# An antibody against a CobW/HypB/UreG domain

Our target is a CobW/HypB/UreG nucleotide-binding domain-containing protein from Dictyobacter, possibly just one domain of it: MSKVSIVQNILAVNERISNDIHQLLAERQVCTINLMSSAGAGKTTLLEQTIKRLKGRLEIGVIEGDVETSADAERIEAAGAQAVQIITQGTCHLEAHMVQIALNELDLEPLDILFIENVGNLVCPAGWNLGEDLKIVVVSTNRR

Our starting binder is an antibody Fv: VH: QVQLLESGAVLARPGTSVKISCKASGFTITDYEMHWVKQRPGQGLEWIGGNNLSAGTTMYDPKFQGRVTITADTSTSTVFMELSSLRSEDTAVYYCARYYLFSLDYWGQGTLVTVSS VL: DIQMTQSPSSLSASVGDRVTITCKASQDIYYVVSWYQQKPEKAPKSLIYYANNLVDGVPSRFSGSGSGTDYTLTISSLQPEDFATYYCLQLAYDPYTFGGGTKVEIK

Here is the predicted structure of the unmutated complex.
């Protein structure tokens, strides 16, 4: 109960920014999906294949979240979507203020769908709304 | 287009209340937060509070909490601010403003409230 | 509460000068700062939102920059119509707070 009071103050700023992001994307008729998974579950590969199969039918944008690298955005651009990379530099989740900065680098006008590929962690990202319409969790069936 | 039209200037006595209206046109007031800003003569801008009708929430600066009430009538597209227990430092222009995408993008013309003994 | 320390409080400048106005927040406000221009006896006018986004119809000589606690409004080449008072506003943390204002006067 005491942790809830402290966390509510921090998350209130994020919630405010995420609400504004959601309003912007809804006005532009962009369906926004937050992709989440544990590390190594195949999120980027799934997204690449999704983009390739939808090429020519839907205009897709992607915001890639990664702790240290930009390699995922390059793969996504090669698959045929607009991509912007966020490097969180040690944070295990994306925050709405990061997403808003990334949105300034996308051309939203033609987009039908925006994917936010979250950092590969299921715990940290779950509490952070980013302005998305829905969250999708990618689960690997090949665990040991 | 988007317009915010405030009620006319008010001359009030200390200890009384004032209620200012802000009529909106060109947008639906339940889709946007509506905020109130004070400016004393020759002074800067000071945020008073705002409301989010769709969320059913109202925010106030603690300096005004207990004396200010922000309400709305959606059937007339009008937002109200009532300030009670008036004192001389409440002499100011009061603006209503619409919140959209990280700013106050449209402003009313301002309502002068003069509190004099 | 977030304190927004705006500086300078006033400045004198000539047409064509580059003008820089700063706001320092008492803690990180995550780019949630907007800038306003106010002329005497008029309502404020929005110039910049989310630190660096120019409002439609605002001349391109206005720009915003900054991050964290430090934010700046720049007028690259001051014009006669730019003599006004400028305010920053943080909208990150309730209660929302304005800077103290910067009066830009003709030299």
């Amino acid at each position: 109960m005491s942790k809830v009071s402290i966390v509510q103050n921090i998350l209130a700023v994020n919630e405010r920014i995420s609400n504004d992001i959601h309003q912007l994307l809804a006005e532009r008729q962009v369906c926004t999906i937050n992709l989440m998974s544990s590390a190594g579950a195949g999120k980027t590969t799934l997204l690449e294949q999704t983009i390739k199969r939808l090429k020519g039918r839907l205009e897709i944008g992607v915001i890639e979240g990664d702790v240290e690298t930009s390699a995922d955005a390059e793969r996504i651009e090669a698959a045929g979507a607009q991509a912007v990379q966020i490097i969180t530099q040690g944070t295990c989740h994306l925050e709405a203020h990061m997403v808003q900065i990334a949105l300034n680098e996308l051309d939203l006008e033609p987009l039908d769908i925006l994917f936010i590929e979250n950092v590969g962690n299921l715990v940290c990202p779950a509490g952070w709304n980013l302005g998305e319409d829905l969250k999708i969790v990618v689960v690997s069936t090949n665990r040991r | 287009q988007v317009q915010l039209l405030e009620s006319g200037a008010v001359l009030a006595r200390p200890g009384t209340s004032v209620k200012i209206s802000c009529k909106a046109s060109g947008f639906t007031i339940t889709d946007y937060e509506m905020h109130w800003v004070k400016q004393r003569p020759g002074q800067g801008l000071e945020w008073i509070g705002g409301n989010n009708l769709s969320a059913g929430t109202t925010m106030y600066d603690p300096k005004f909490q207990g004396r200010v009430t922000i309400t709305a009538d959606t059937s007339t597209s009008t937002v109200f601010m009532e300030l009670s227990s008036l004192r001389s430092e409440d002499t100011a222009v009061y603006y209503c403003a619409r919140y959209y995408l990280f700013s106050l993008d449209y402003w009313g013309q301002g309502t002068l409230v003069t509190v004099s003994s | 509460d977030i304190q927004m320390t705006q500086s300078p409080s006033s400045l004198s400048a000539s047409v064509g000068d580059r003008v820089t106005i700063t706001c320092k927040a008492s803690q990180d406000i995550y780019y949630v700062v907007s800038w306003y221009q106010q002329k005497p006896e008029k309502a404020p006018k929005s110039l910049i939102y989310y630190a660096n986004n120019l409002v439609d119809g605002v001349p391109s000589r206005f720009s915003g920059s900054g991050s964290g606690t430090d934010y700046t409004l720049t007028i690259s080449s001051l014009q006669p119509e730019d003599f006004a008072t400028y305010y920053c506003l943080q909208l990150a943390y309730d209660p929302y707070t304005f800077g103290g204002g910067t009066k830009v006067e003709i030299k």

The site is largely helical. One stretch presents Val13, Arg16, Ile17, Asp20, Gln23, Leu24 and Glu27, and another presents His97, Gln100, Ile101 and Asn104. Target residues carry no prefix, while antibody residues take H: for heavy or L: for light, numbered sequentially along each chain.

Every structure and outcome here is computed from a predicted interface, and none is measured. Each trial makes its swaps in the best design so far, the incumbent, and is compared with it.

## Contacts with both stretches

Trial 1 combines H:Ala55 to Tyr, H:Tyr99 to Arg, L:Asn52 to Lys and L:Asn53 to Thr. H:Tyr99 lies against Arg16 and Asp20, hydrogen-bonding to the latter, and L:Asn53 hydrogen-bonds to Asn104. L:Asn52 only grazes Asn104, and H:Ala55 has no lasting contact. Computed binding goes down sharply. The antibody has no reliable placement, and we cannot single out a cause among four swaps.

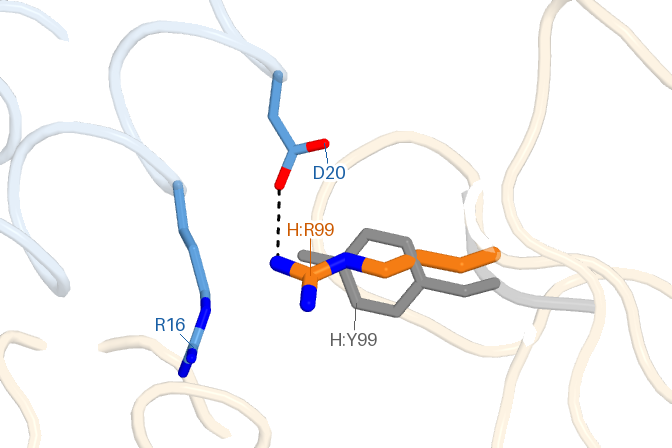
H:Tyr99 to Arg beside Arg16 and Asp20, with the old side chain gray, the new one orange and target residues blue. Only one of the repeated predictions is pictured each time, with dashes for its possible hydrogen bonds; some don't hold up in repeat predictions, and the text doesn't count them.

Trial 2 takes L:Tyr50 to Val. This CDR-L2 tyrosine rests on Gln100 and Ile101 and hydrogen-bonds to the His97 backbone. The variant is expected to be a much weaker binder, and its position is uncertain. Valine is probably too short to cover the surface that the ring does.

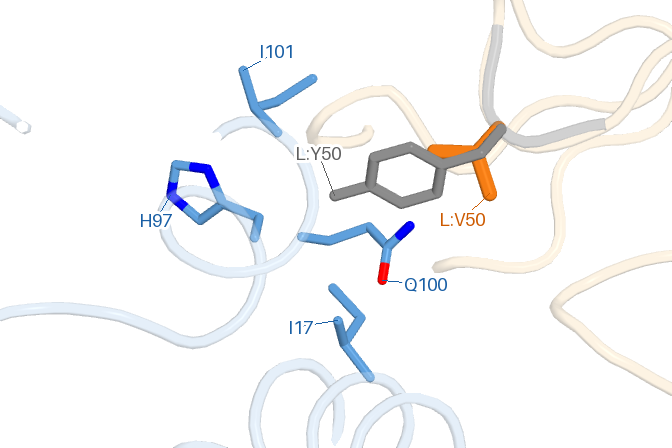
L:Tyr50 to Val, overlaid on the incumbent's pose, with Ile17, His97, Gln100 and Ile101.

## The CDR3 loops and their neighbors

Trial 3 is H:Leu101 to Ser, at a CDR-H3 residue that sits against Asp20 and Leu24. Computed binding goes down. Serine keeps no stable contact, and neighboring H:Phe102 loses its backbone hydrogen bond to Asp20. The leucine may both cover hydrophobic Leu24 and steady the loop.

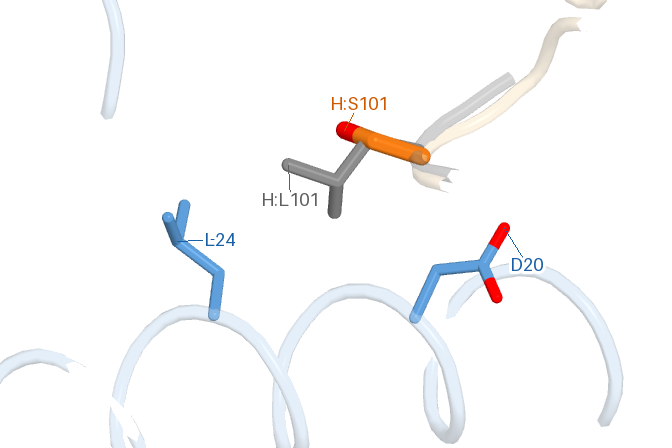
H:Leu101 to Ser, with Asp20 and Leu24.

In trial 4 we have L:Ala92 to Leu, where the CDR-L3 alanine just brushes Val13 and Arg16. We expect a far weaker binder, with no dependable pose. A light contact need not mean spare room, and leucine may crowd the helix.

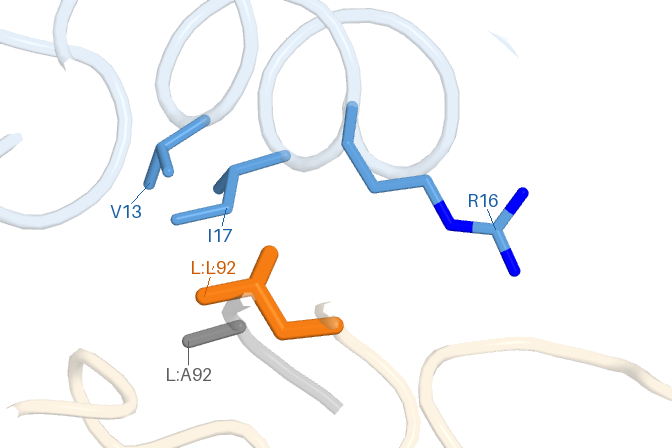
L:Ala92 to Leu near Val13, Arg16 and Ile17.

Trial 5 pairs H:Glu33 to Asp with H:Phe102 to Trp. The glutamate forms a salt bridge with Arg16. The phenylalanine contacts Ile17, Asp20 and Gln100, besides making that backbone bond. Computed binding goes down steeply, and the complex is poorly defined. A shorter acid might miss Arg16, or a larger ring might not fit.

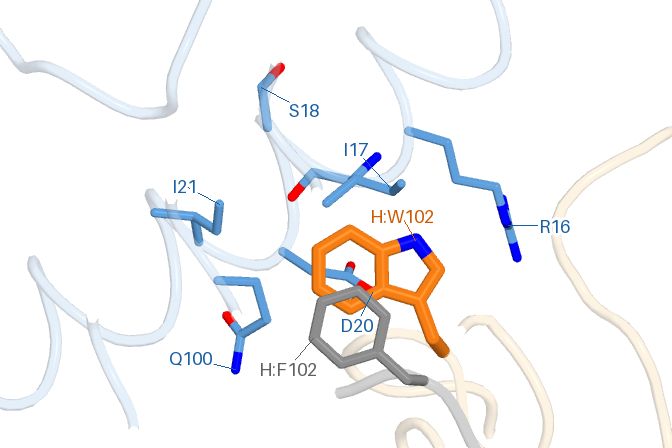
H:Phe102 to Trp, overlaid on the incumbent's pose, among Arg16, Ile17, Ser18, Asp20, Ile21 and Gln100.

Trial 6, H:Tyr99 to Phe, removes only the hydroxyl from the residue bonded to Asp20. The result is expected to be a much weaker binder, without a trustworthy pose. Asp20's carboxylate probably needs a hydrogen-bond donor here.

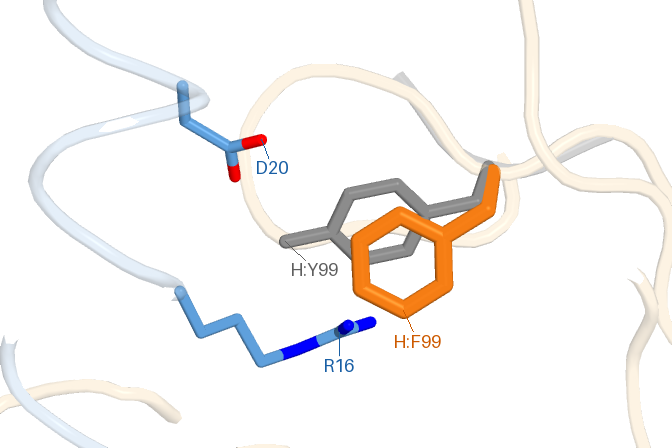
H:Tyr99 to Phe, overlaid on the incumbent's pose, with Arg16 and Asp20.

Trial 7 brings H:Asp31 to Glu, at the fringe of Gln23, and H:Phe102 to Lys, between Ile17, Asp20 and Gln100. Computed binding goes down heavily, and the placement is again unclear. Putting a charge against Ile17 is a plausible cost, though neither swap is tested alone.

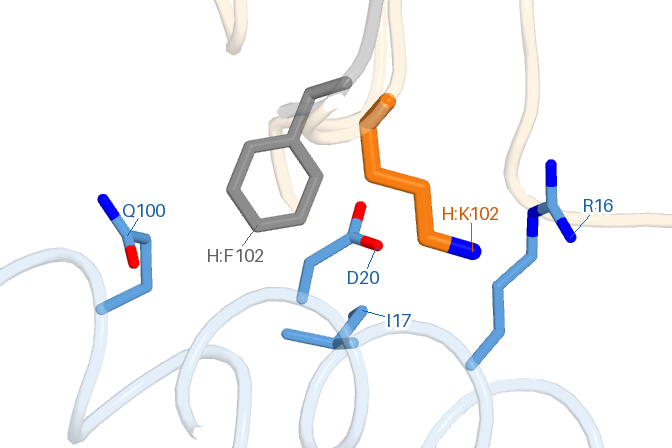
H:Phe102 to Lys, overlaid on the incumbent's pose, with Arg16, Ile17, Asp20 and Gln100.

Trial 8 makes H:Tyr99 to Ser, H:Leu101 to Ala, L:Tyr31 to Trp and L:Tyr93 to His. The heavy-chain pair covers Arg16, Asp20 and Leu24, while L:Tyr31 meets Ile101 and L:Tyr93 meets Val13. This is expected to be a far weaker binder, with no settled orientation. Shrinking two CDR-H3 side chains may leave gaps, but the light-chain swaps could also contribute.

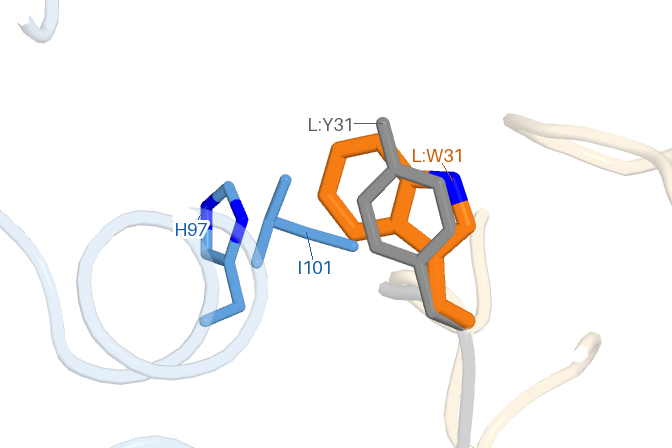
L:Tyr31 to Trp, overlaid on the incumbent's pose, near His97 and Ile101.

## Around His97 and Gln100

Trial 9 is L:Tyr50 to Phe, removing the hydroxyl from the ring that lies on Gln100 and Ile101 and bonds to the His97 backbone. Computed binding goes up, and we have a new incumbent. The phenylalanine rests against His97 and Gln100 without the hydrogen bond. Set beside valine, this suggests that the ring matters most, and that the hydroxyl may not repay the cost of leaving water.

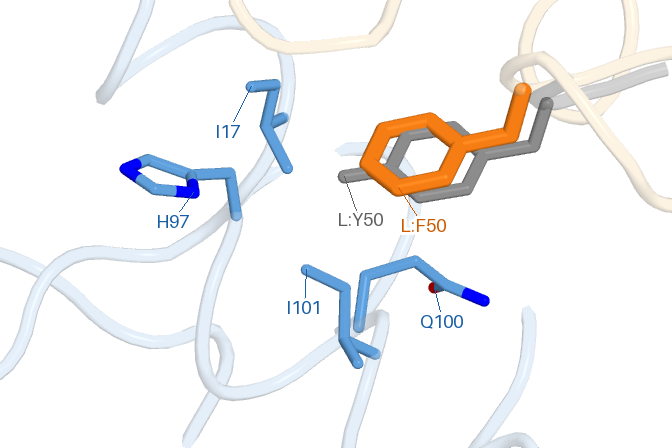
L:Tyr50 to Phe, with Ile17, His97, Gln100 and Ile101.

## Around Arg16 and Asp20

Trial 10 joins H:Ala55 to Lys, in CDR-H2 and without a steady target contact, with H:Tyr99 to Arg, at Asp20's hydrogen-bond partner. The variant is expected to be a stronger binder, so both swaps carry forward.

H:Arg99 forms a salt bridge with Asp20 and lies along Arg16 despite their like charges, while H:Lys55 skims Asn19. Elsewhere, L:Asp94 pairs with Arg16, H:Tyr32 reaches Gln23, L:Phe50 meets Ile101, and H:Leu101 leaves Asp20. The bridge to Asp20 is a likely contributor, but it is not isolated. Trial 1 contained the same arginine, so the accompanying residues evidently matter.

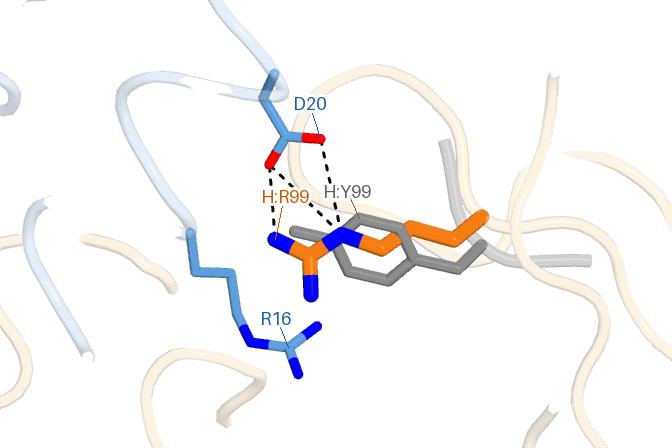
H:Tyr99 to Arg, facing Arg16 and Asp20.

Trial 11 combines H:Asn52 to Tyr, L:Tyr31 to Arg, L:Leu91 to Gly and L:Tyr96 to Asp. In the incumbent, H:Asn52 has no consistent contact, L:Tyr31 leans on Ile101, L:Leu91 now only grazes Arg16, and L:Tyr96 both touches and hydrogen-bonds to Arg16. Computed binding goes up, and all four enter the incumbent.

H:Tyr52 lies against Asn19, and L:Arg31 keeps the Ile101 contact. Arg16 gains a backbone hydrogen bond from L:Gly91 and a salt bridge with L:Asp96, losing the one with L:Asp94. This arrangement may suit its positive charge better, although the credit belongs to the set.

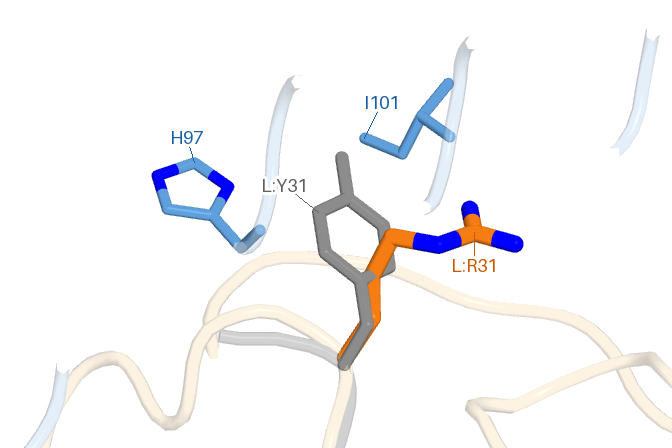
L:Tyr31 to Arg, beside His97 and Ile101.

## Around Ile17 and Ile101

Trial 12 makes L:Phe50 to Leu, at the contact with Gln100 and Ile101, and L:Ala92 to Val, at the edge of Val13 and Arg16. Down goes computed binding, by a wide margin.

L:Val92 reaches Val13 and Ile17, and L:Tyr30 gains a backbone hydrogen bond to Gln100. However, L:Leu50 keeps only Gln100, L:Arg31 leaves Ile101, and the bonds from H:Phe102 to Asp20 and L:Asn53 to Asn104 disappear. Either swap could be unseating the antibody, as trials 2 and 4 suggest.

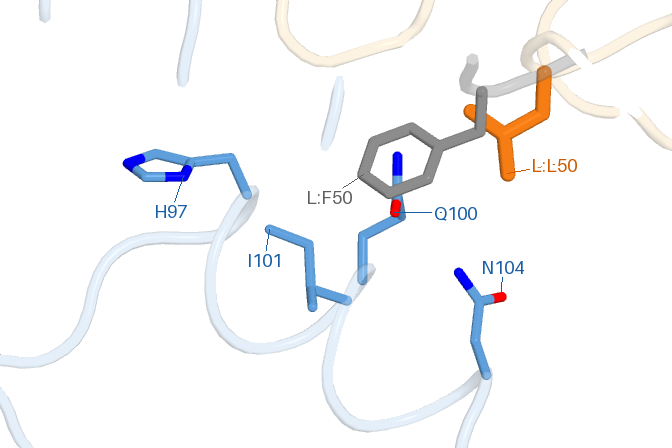
L:Phe50 to Leu, with His97, Gln100, Ile101 and Asn104.

Trial 13 is L:Phe50 to Asn alone, again replacing the ring on Gln100 and Ile101. We expect a weaker binder. Asparagine touches and hydrogen-bonds to Gln100 but misses Ile101. H:Arg99 also loses its packing against Arg16, H:Phe102 leaves Ile17, and L:Asn53 loses its bond to Asn104. One polar bond apparently cannot replace a broad aromatic face.

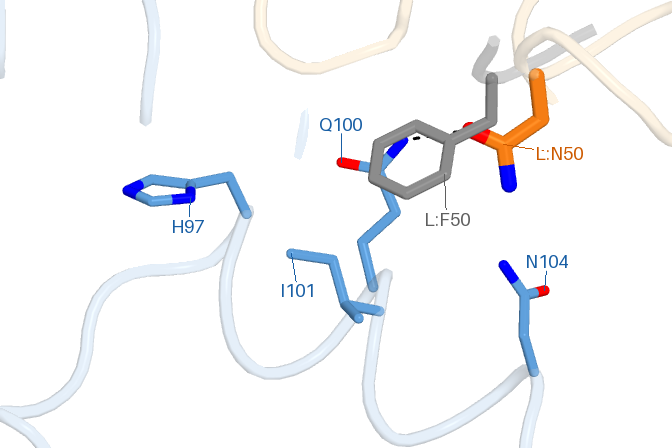
L:Phe50 to Asn, with His97, Gln100, Ile101 and Asn104.

Trial 14 couples H:Phe102 to Val with L:Gly91 to Phe. The old ring touches Ile17, Asp20 and Gln100, and the two residues make backbone bonds to Asp20 and Arg16, respectively. Computed binding goes down markedly. L:Phe91 keeps its bond and L:Asp94 regains Arg16, but H:Val102 merely brushes Asp20. Losing the ring's contacts is a likely cause, though bulk at L:91 may contribute.

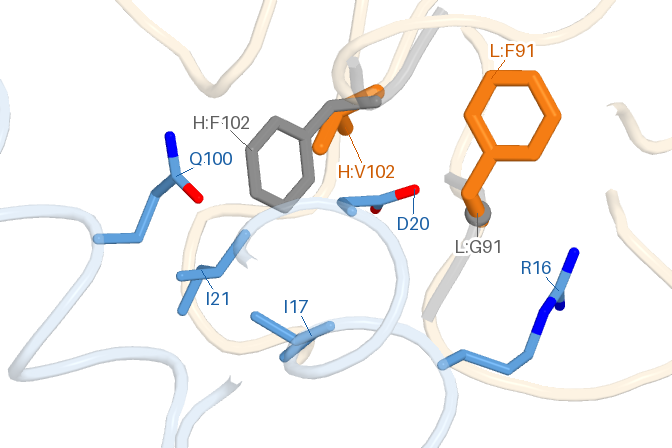
H:Phe102 to Val and L:Gly91 to Phe, among Arg16, Ile17, Asp20, Ile21 and Gln100.

## The whole interface

The best design is the one from trial 11, carrying the swaps of trials 9, 10 and 11. It is expected to be a much stronger binder than the start, and its interface is confidently predicted.

Here is its sequence: VH: QVQLLESGAVLARPGTSVKISCKASGFTITDYEMHWVKQRPGQGLEWIGGNYLSKGTTMYDPKFQGRVTITADTSTSTVFMELSSLRSEDTAVYYCARRYLFSLDYWGQGTLVTVSS VL: DIQMTQSPSSLSASVGDRVTITCKASQDIYRVVSWYQQKPEKAPKSLIYFANNLVDGVPSRFSGSGSGTDYTLTISSLQPEDFATYYCLQGAYDPDTFGGGTKVEIK

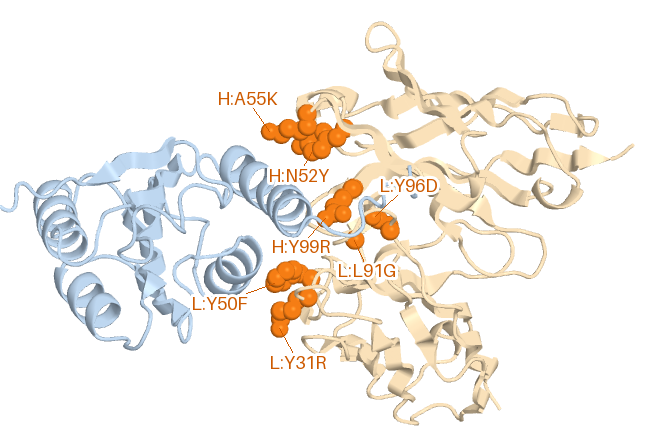
The final complex, with the target pale blue, the binder pale orange and side chains that differ from the start as orange spheres.

So what does this target want? The predictions favor complementary charges at the center. Arg16 meets H:Glu33, L:Asp96 and the L:Gly91 backbone, while Asp20 takes a side-chain donor at H:99, here arginine, and a backbone bond from H:Phe102.

Around them, the predictions favor phenylalanine at L:50 over Gln100 and Ile101, and leucine at H:101 against Leu24. They also favor keeping H:Phe102 against Ile17, although it is only ever changed alongside other residues. At the rim, the best design has tyrosines on Val13, Asn19, Gln23 and Glu27, with L:Asn53 bonded to Asn104.

The changes to avoid, by these predictions, are losing the ring at L:50, leaving H:99 without a donor, putting a small polar residue at H:101, and enlarging L:Ala92.